Mutations in a minibinder designed against ribosomal protein uL22

The target is large ribosomal subunit protein uL22 from Verrucomicrobiota.

Target sequence: MEILAVTKGVRMSPLKVRAVTTQIQGMHALEAQALLANVPRKSARLVSKTLKSAMANAENIIDEWKVEDLRDRISELEQKVSSTNNKKTRRSSQAKIDAYQSFIDSPHKLEQTMLYIKEATVGDAPTMKRWRPRARGSASPILKRSCHIRIVLTDQI

Starting binder sequence: NLRRKRRQIRKLIRRVVRELRRQVPRQRRLLRRNKRNVYEVYLYDDDLDEEERRELIRNLIKILKRSFRRRMRDYFRRKIRILRYRIRRVLRQQ

Predicted starting complex, target first:
């Protein structure tokens, strides 16, 4: 299970944000939140906001995945595996069964404590130009960099 | 047939052992990399005095180590649980 959150158009240099996202790669999501809370930088607050969004998305999905419903789906897929002659369909169905069973057998019921950061990456976004007045009636450009913050959570390392 | 089931179970066990032998070193390397990144970013941070910088680095390293221990514990528990389930399925086969 992978959960995505993206914050686009963040008014911060990609380099400044990448310094923070590289620190949290592979971490437990709640421990990453604790780490970000200790960093005295605006970039850490921006990354933390995207991480909170990813964790909220995960809670919504987990709420939709009730254990009883997954057991029923596993039962249906097991019948399909028994009844099909198609080797490709059988492998696909078995992979789904294994994923659902792994979720049910996990000690997690549905907690944010079970999520890890699979990816925390930063993409470049369009640079805005601002103009600084100079003597003699001219202006020089000021570059305002921006970025996209992408976080993918997983329940498996 | 009991001989066939035994072979299937041995395959399952070998697969889990192979995954564990691969994943543990990967997670150790990740922890080392994360610690290195903390030092690279904060060791010469001019916004903090030397005491604040040391305390910050110490706290971040503590969090990274706690995350590593928890990840490994959760990973081992999950692999063992799945292995037990798969062995039971093999034993139920006719």

All structures and effects on binding described here come from computation, and none has been measured.

Round 1. The binder receives isoleucine in place of Arg86, which sits late in its second helix and forms a salt bridge with target Asp98. Predicted binding is improved, and the variant becomes the parent sequence. Ile86 makes no lasting contact, and nearby binder residues Arg81 and Tyr85 let go of target Asp105 and Gln101. Meanwhile, binder Asp74 gains contact with target Met114, and binder Arg78 with target His108. Releasing the far end of the helix may let its middle settle more closely against the target.

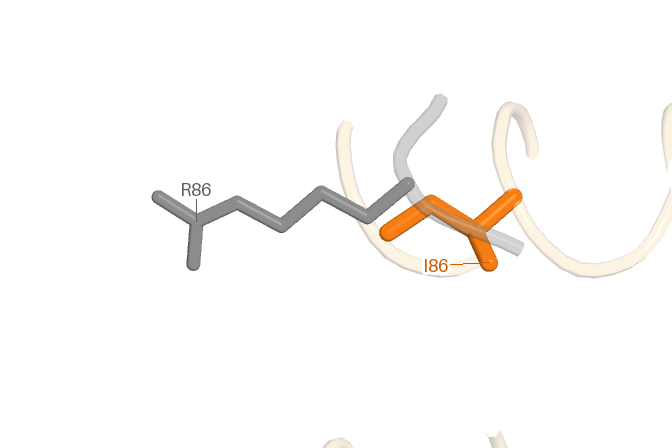
Isoleucine in place of Arg86, with the old binder laid onto the new pose, the old side chain gray and the new one orange; target residues, blue in the close-ups, are too distant to be drawn here. These views use one predicted model apiece and draw its polar contacts as dashes; the discussion ignores those that don't recur across predictions.

Round 2. Asparagine goes in place of Arg26 and lysine in place of Arg70. Arg26, in the first helix, has no regular partner on the target, whereas Arg70, in the second, lies against target His28 and forms a salt bridge with target Glu31. The pair ranks far lower and is dropped. Asn26 remains out of contact, and Lys70 only grazes target Tyr116. Lysine keeps the charge but lacks arginine's reach and flat guanidinium group, which may be needed to engage the histidine and glutamate together. Position 70 is the likelier cause, although it is not changed alone.

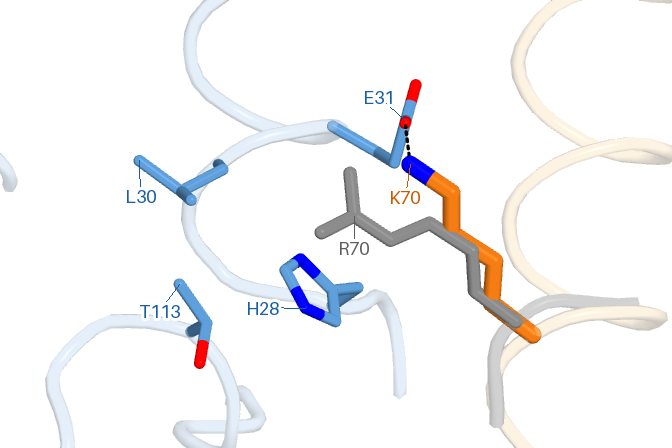
Lysine in place of Arg70, shown with target His28, Leu30, Glu31 and Thr113.

Round 3. The second helix takes isoleucine in place of Arg71 and valine in place of Phe76. Arg71 hydrogen-bonds to the backbone of target Gly26 and rests against target Tyr116 and Ile157, while Phe76 has no persistent contact. This variant comes out ahead in the prediction and is the new parent sequence. Ile71 gives up the hydrogen bond, keeps Tyr116 and Ile157, and adds target Met27. Val76 stays clear of the target, and binder Val38 loses touch with target Gln23. A nonpolar side chain plausibly suits this largely hydrophobic patch better than a charged one, but the gain belongs to the two mutations together.

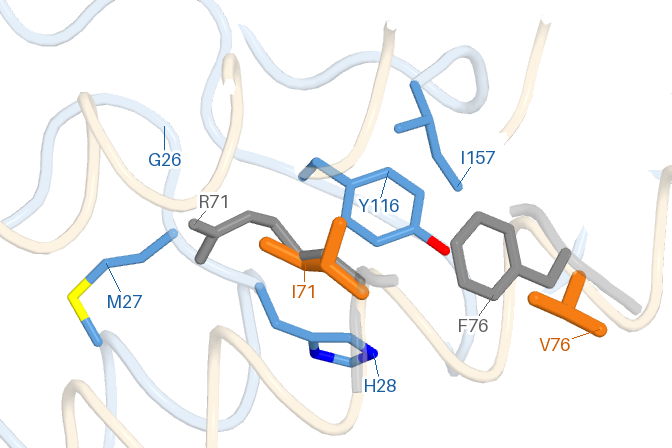
Isoleucine in place of Arg71 and valine in place of Phe76, shown with target Gly26, Met27, His28, Tyr116 and Ile157.

Round 4. The mutations are glutamine in place of Leu30 and tyrosine in place of Asp74. Leu30, in the first helix, touches target Gly26; Asp74, in the second, contacts target Met114 and Tyr116 and hydrogen-bonds to the latter. Predicted binding is essentially unchanged, so the parent sequence stays. Gln30 retains Gly26 and adds a hydrogen bond to the backbone of target Gln25, and binder Gln23 comes against target Ile157. Tyr74 keeps only Met114. The gains and losses may cancel, or each may matter little.

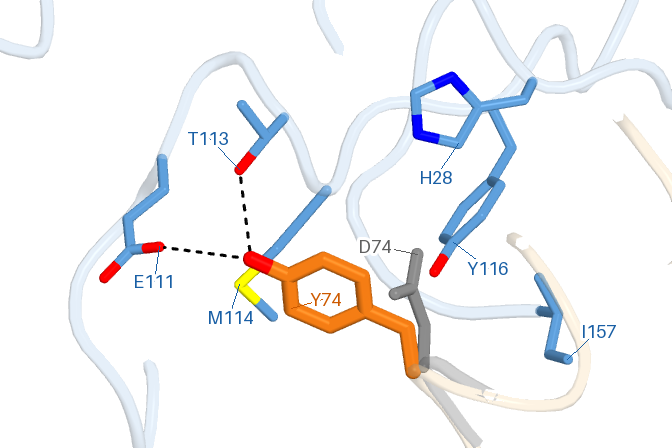
Tyrosine in place of Asp74, with surrounding target residues including Met114, Tyr116 and Ile157.

Round 5. Phenylalanine is put in place of Arg26, which in the current parent sequence just brushes target Ile157. The two designs rank about level, and the mutation is not kept. Phe26 finds no stable partner, so this position seems peripheral. That adds to the suspicion that Lys70 caused the loss in round 2.

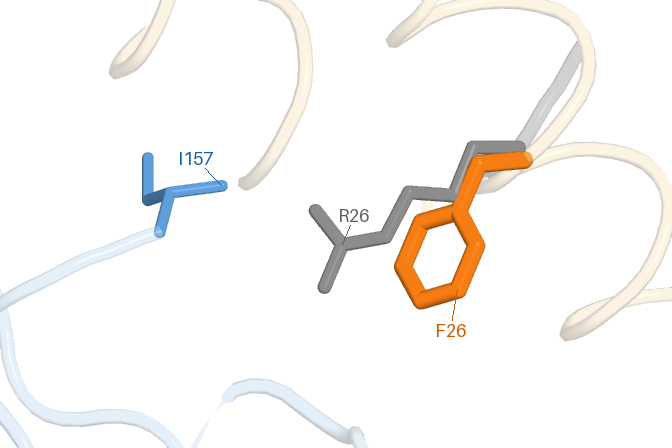
Phenylalanine in place of Arg26, shown with target Ile157.

Round 6. Phenylalanine is introduced in place of both Arg70 and Tyr75. Arg70 contacts target His28 and Glu31, with a salt bridge to the latter, and Tyr75 leans on target Ile157. The calculation strongly disfavors the pair, which is discarded. No reliable binding pose emerges, so new contacts cannot be read. Phe70 cannot pair with a glutamate, a larger chemical change than removing the hydroxyl at position 75, though either could contribute.

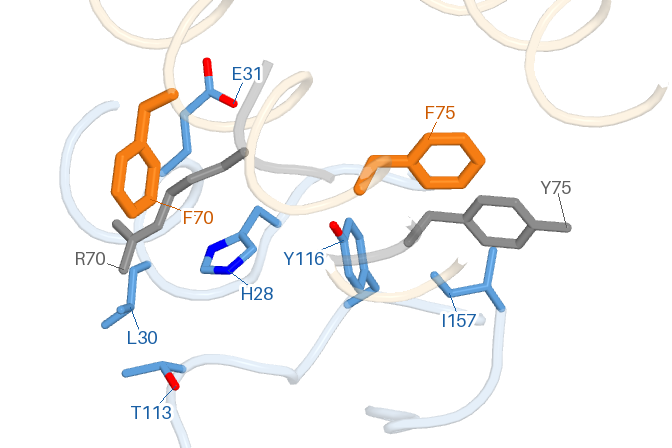
Phenylalanine in place of Arg70 and Tyr75, with target residues including His28, Glu31, Tyr116 and Ile157.

Round 7. A single mutation puts methionine in place of Asp74, the residue that touches target Met114 and hydrogen-bonds to target Tyr116. Predicted binding is sharply reduced, and the parent sequence is retained. The model cannot place this binder with any certainty. Loss of the hydrogen bond is an incomplete explanation, because Tyr74 also lost it in round 4. Tyrosine may compensate in a way methionine cannot, or Gln30 may have masked a cost.

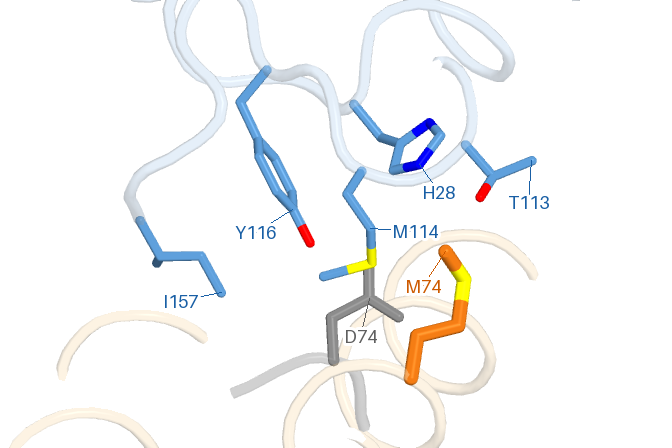
Methionine in place of Asp74, with target residues including His28, Met114 and Tyr116.

Round 8. One helical turn further along, leucine stands in place of Arg78. The arginine hydrogen-bonds to the backbones of target Met114 and Asp155 and lies against target Met114 and Ile157. By the score, the variant is far inferior, and it is set aside. Its position on the target is uncertain. Leucine is short and wholly nonpolar, so it may be unable either to replace the arginine's interactions or to reach other partners.

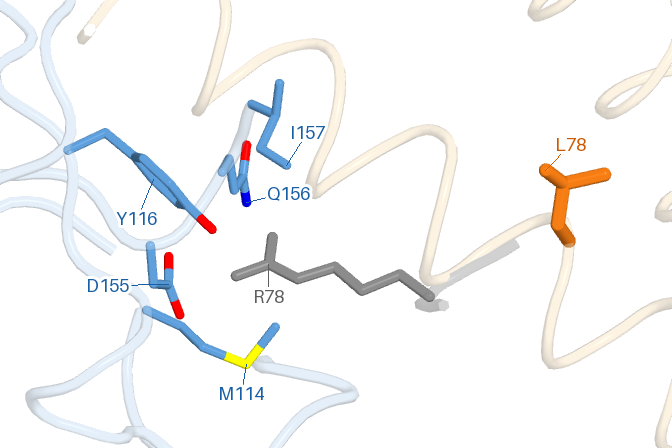
Leucine in place of Arg78, laid onto the earlier design's pose, with target Met114, Tyr116, Asp155, Gln156 and Ile157.

Round 9. Histidine goes in place of Ser67, a second-helix residue that hydrogen-bonds to the backbone of target His28 and touches target Glu31. The result falls far behind in the prediction and is not carried forward. No trustworthy complex is obtained. A serine bonded to the target's main chain implies a close approach, probably leaving too little room for an imidazole ring.

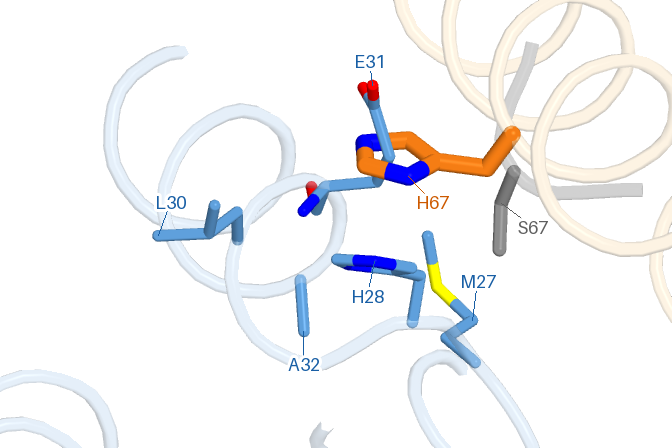
Histidine in place of Ser67, laid onto the earlier design's pose, with target residues including Met27, His28 and Glu31.

Round 10. The binder takes phenylalanine in place of Asn34 and glutamine in place of Arg70. Asn34, in the first helix, hydrogen-bonds to the backbone of target Gln25, and Arg70 engages target His28 and Glu31. This combination ranks much lower, leaving the parent sequence as it is. The modelled arrangement is too doubtful to interpret. Phenylalanine cannot make the side-chain hydrogen bond, and neutral glutamine cannot make a salt bridge to Glu31, so either loss could be responsible.

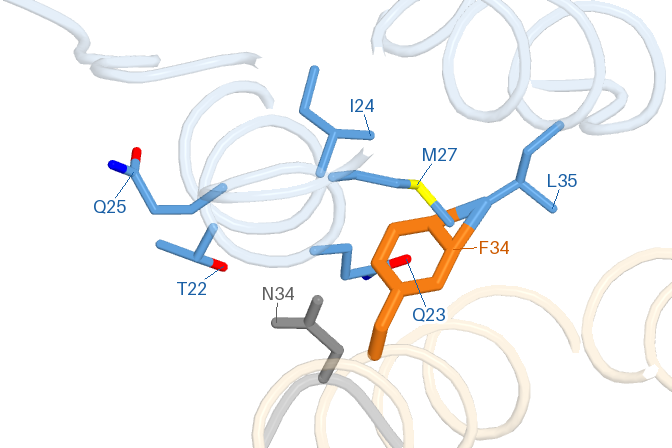
Phenylalanine in place of Asn34, with target residues including Thr22, Gln23, Gln25 and Met27.

Round 11. Methionine is tried in place of Ile71, which sits among target Met27, Tyr116 and Ile157. The calculation has no real preference, and isoleucine stays. Met71 keeps those partners and also reaches target Gly26 and His28. Binder Arg70 gains a hydrogen bond to His28, but binder Asp74 loses its hydrogen bond and contact with Tyr116. The patch appears to accept either hydrophobic side chain, with the wider reach perhaps offset by the neighbor's loss.

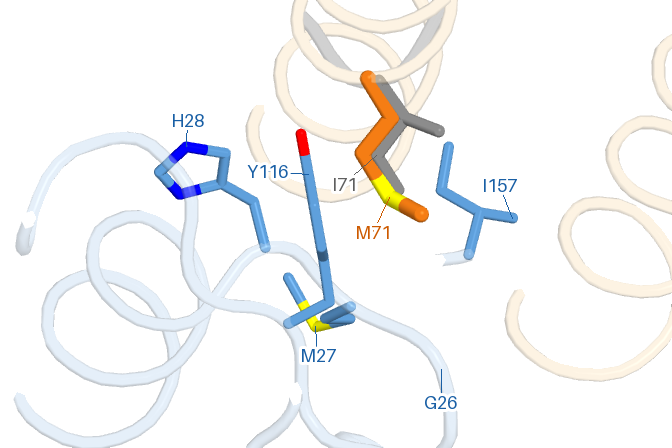
Methionine in place of Ile71, shown with target Gly26, Met27, His28, Tyr116 and Ile157.

Round 12. At the same site, proline goes in place of Ile71 and its contacts with target Met27, Tyr116 and Ile157. Predicted binding is greatly reduced, and the mutation is rejected. The binder has no dependable placement. Proline lacks the backbone NH that a helix relies on, so it probably distorts the stretch carrying Ser67, Arg70 and Asp74, as well as filling the patch less fully.

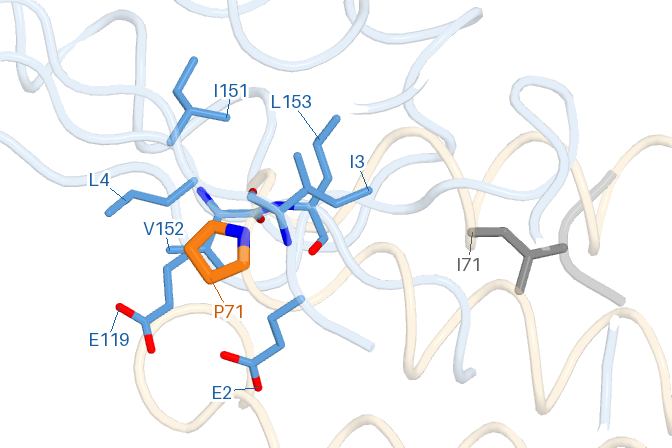
Proline in place of Ile71, laid onto the earlier design's pose, with target residues including Ile3, Leu4, Ile151 and Leu153.

Round 13. In the loop between the binder's helices, tryptophan is put in place of Asp45, which forms a salt bridge with target Arg41. The variant is heavily disfavored by the calculation and goes no further. The prediction settles on no credible pose. Tryptophan removes the complementary charge and adds bulk, which could both weaken an anchor and disturb the turn.

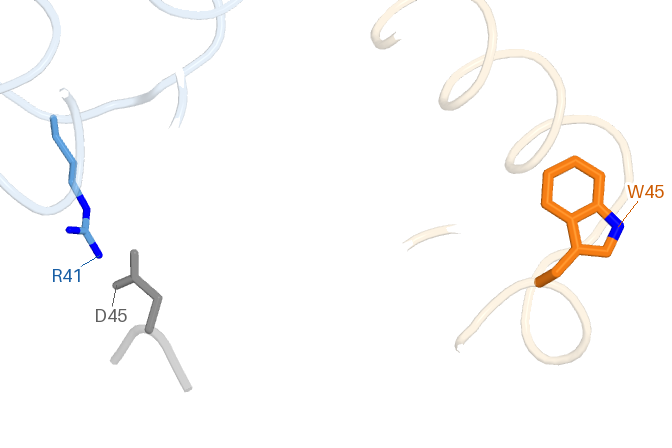
Tryptophan in place of Asp45, laid onto the earlier design's pose, with target Arg41.

Round 14. The mutations are glutamine in place of Asn34 and tyrosine in place of Arg78. Asn34 bonds to the backbone of target Gln25; Arg78 bonds to the backbones of target Met114 and Asp155 and contacts target Met114 and Ile157. The pair comes out roughly even with the parent sequence and is not adopted. Gln34 preserves the hydrogen bond, Tyr78 shifts to target Pro107 and His108, and binder Tyr42 loses its hydrogen bond and contact with target Gln23. Arginine's bonds are thus dispensable in this combination, perhaps because tyrosine reaches an alternative surface that leucine cannot.

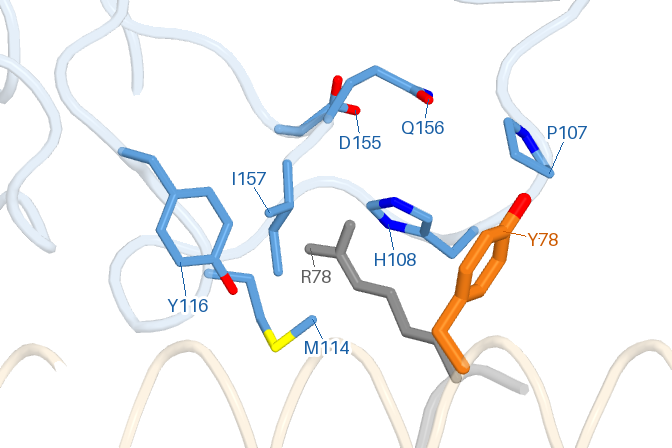
Tyrosine in place of Arg78, with target residues including Pro107, His108, Met114 and Asp155.

Round 15. Arginine goes in place of Glu40 in the first helix, and glutamine in place of Arg92 near the end of the second. Neither original residue is in regular contact with the target. The variant is superior by the score and becomes the parent sequence. Both new side chains also stay off the target, while binder Val38 regains its contact with target Gln23. A subtle shift of the first helix is possible, but the contacts do not really explain the gain, and neither mutation is tested alone.

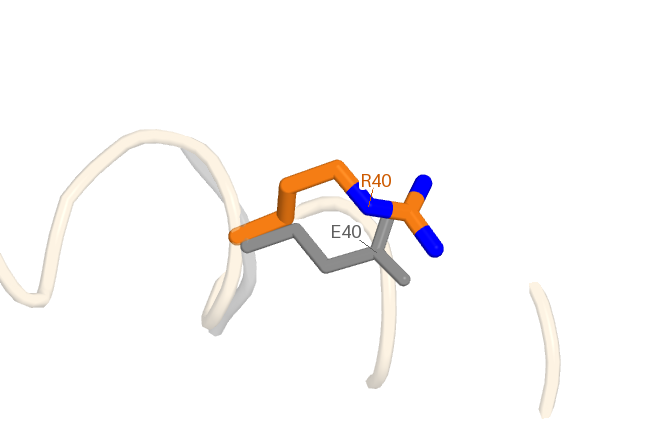
Arginine in place of Glu40, with no target residue near enough to be drawn.

The best design overall is that of round 15, which carries Arg40, Ile71, Val76, Ile86 and Gln92. It ranks far higher than the starting binder, and its interface is predicted with confidence.

Final binder sequence: NLRRKRRQIRKLIRRVVRELRRQVPRQRRLLRRNKRNVYRVYLYDDDLDEEERRELIRNLIKILKRSFRRIMRDYVRRKIRILRYIIRRVLQQQ

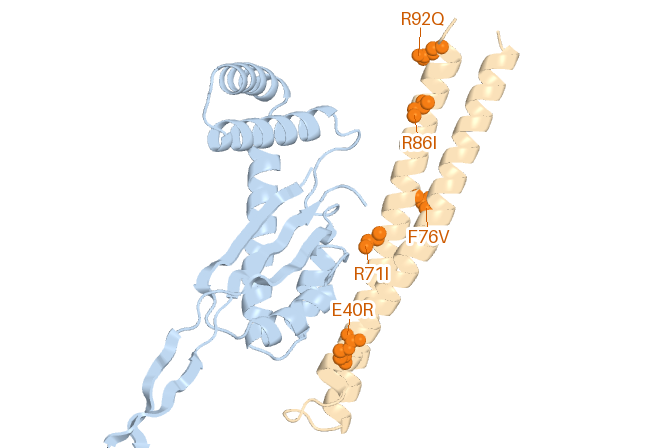
The whole final complex, with the target pale blue, the binder pale orange and the side chains that differ from the start as orange spheres.

The predictions favor a binder whose second helix lays hydrophobic side chains along the target: Leu56, Leu60, Ile63 and Leu64 cover target Met27, Ala34, Leu35, Val39 and Pro40, although none of the four is varied. Position 71 extends this surface to target Tyr116 and Ile157, where isoleucine and methionine do about equally well. Binder Tyr75 also rests on Ile157.

Around that core, the predictions favor specific polar partners. Target Glu31 pairs with binder Arg66 and Arg70, and every variant lacking Arg70 ranks far lower, albeit always with a second mutation. Small Ser67 suits the backbone of target His28, Asp45 complements target Arg41, and an amide at position 34 serves the backbone of target Gln25. Binder Tyr42 bonds to target Gln23, a contact that one level-ranking variant does without. Asp74 and Arg78 fit the region around target Met114, with tyrosine tolerated at either position in the pairs tried.

The calculations argue against bulk at position 67, proline at 71, tryptophan at 45, methionine at 74 and leucine at 78. They do not require every polar contact to be kept, since the design ranks higher without the outlying salt bridge from position 86.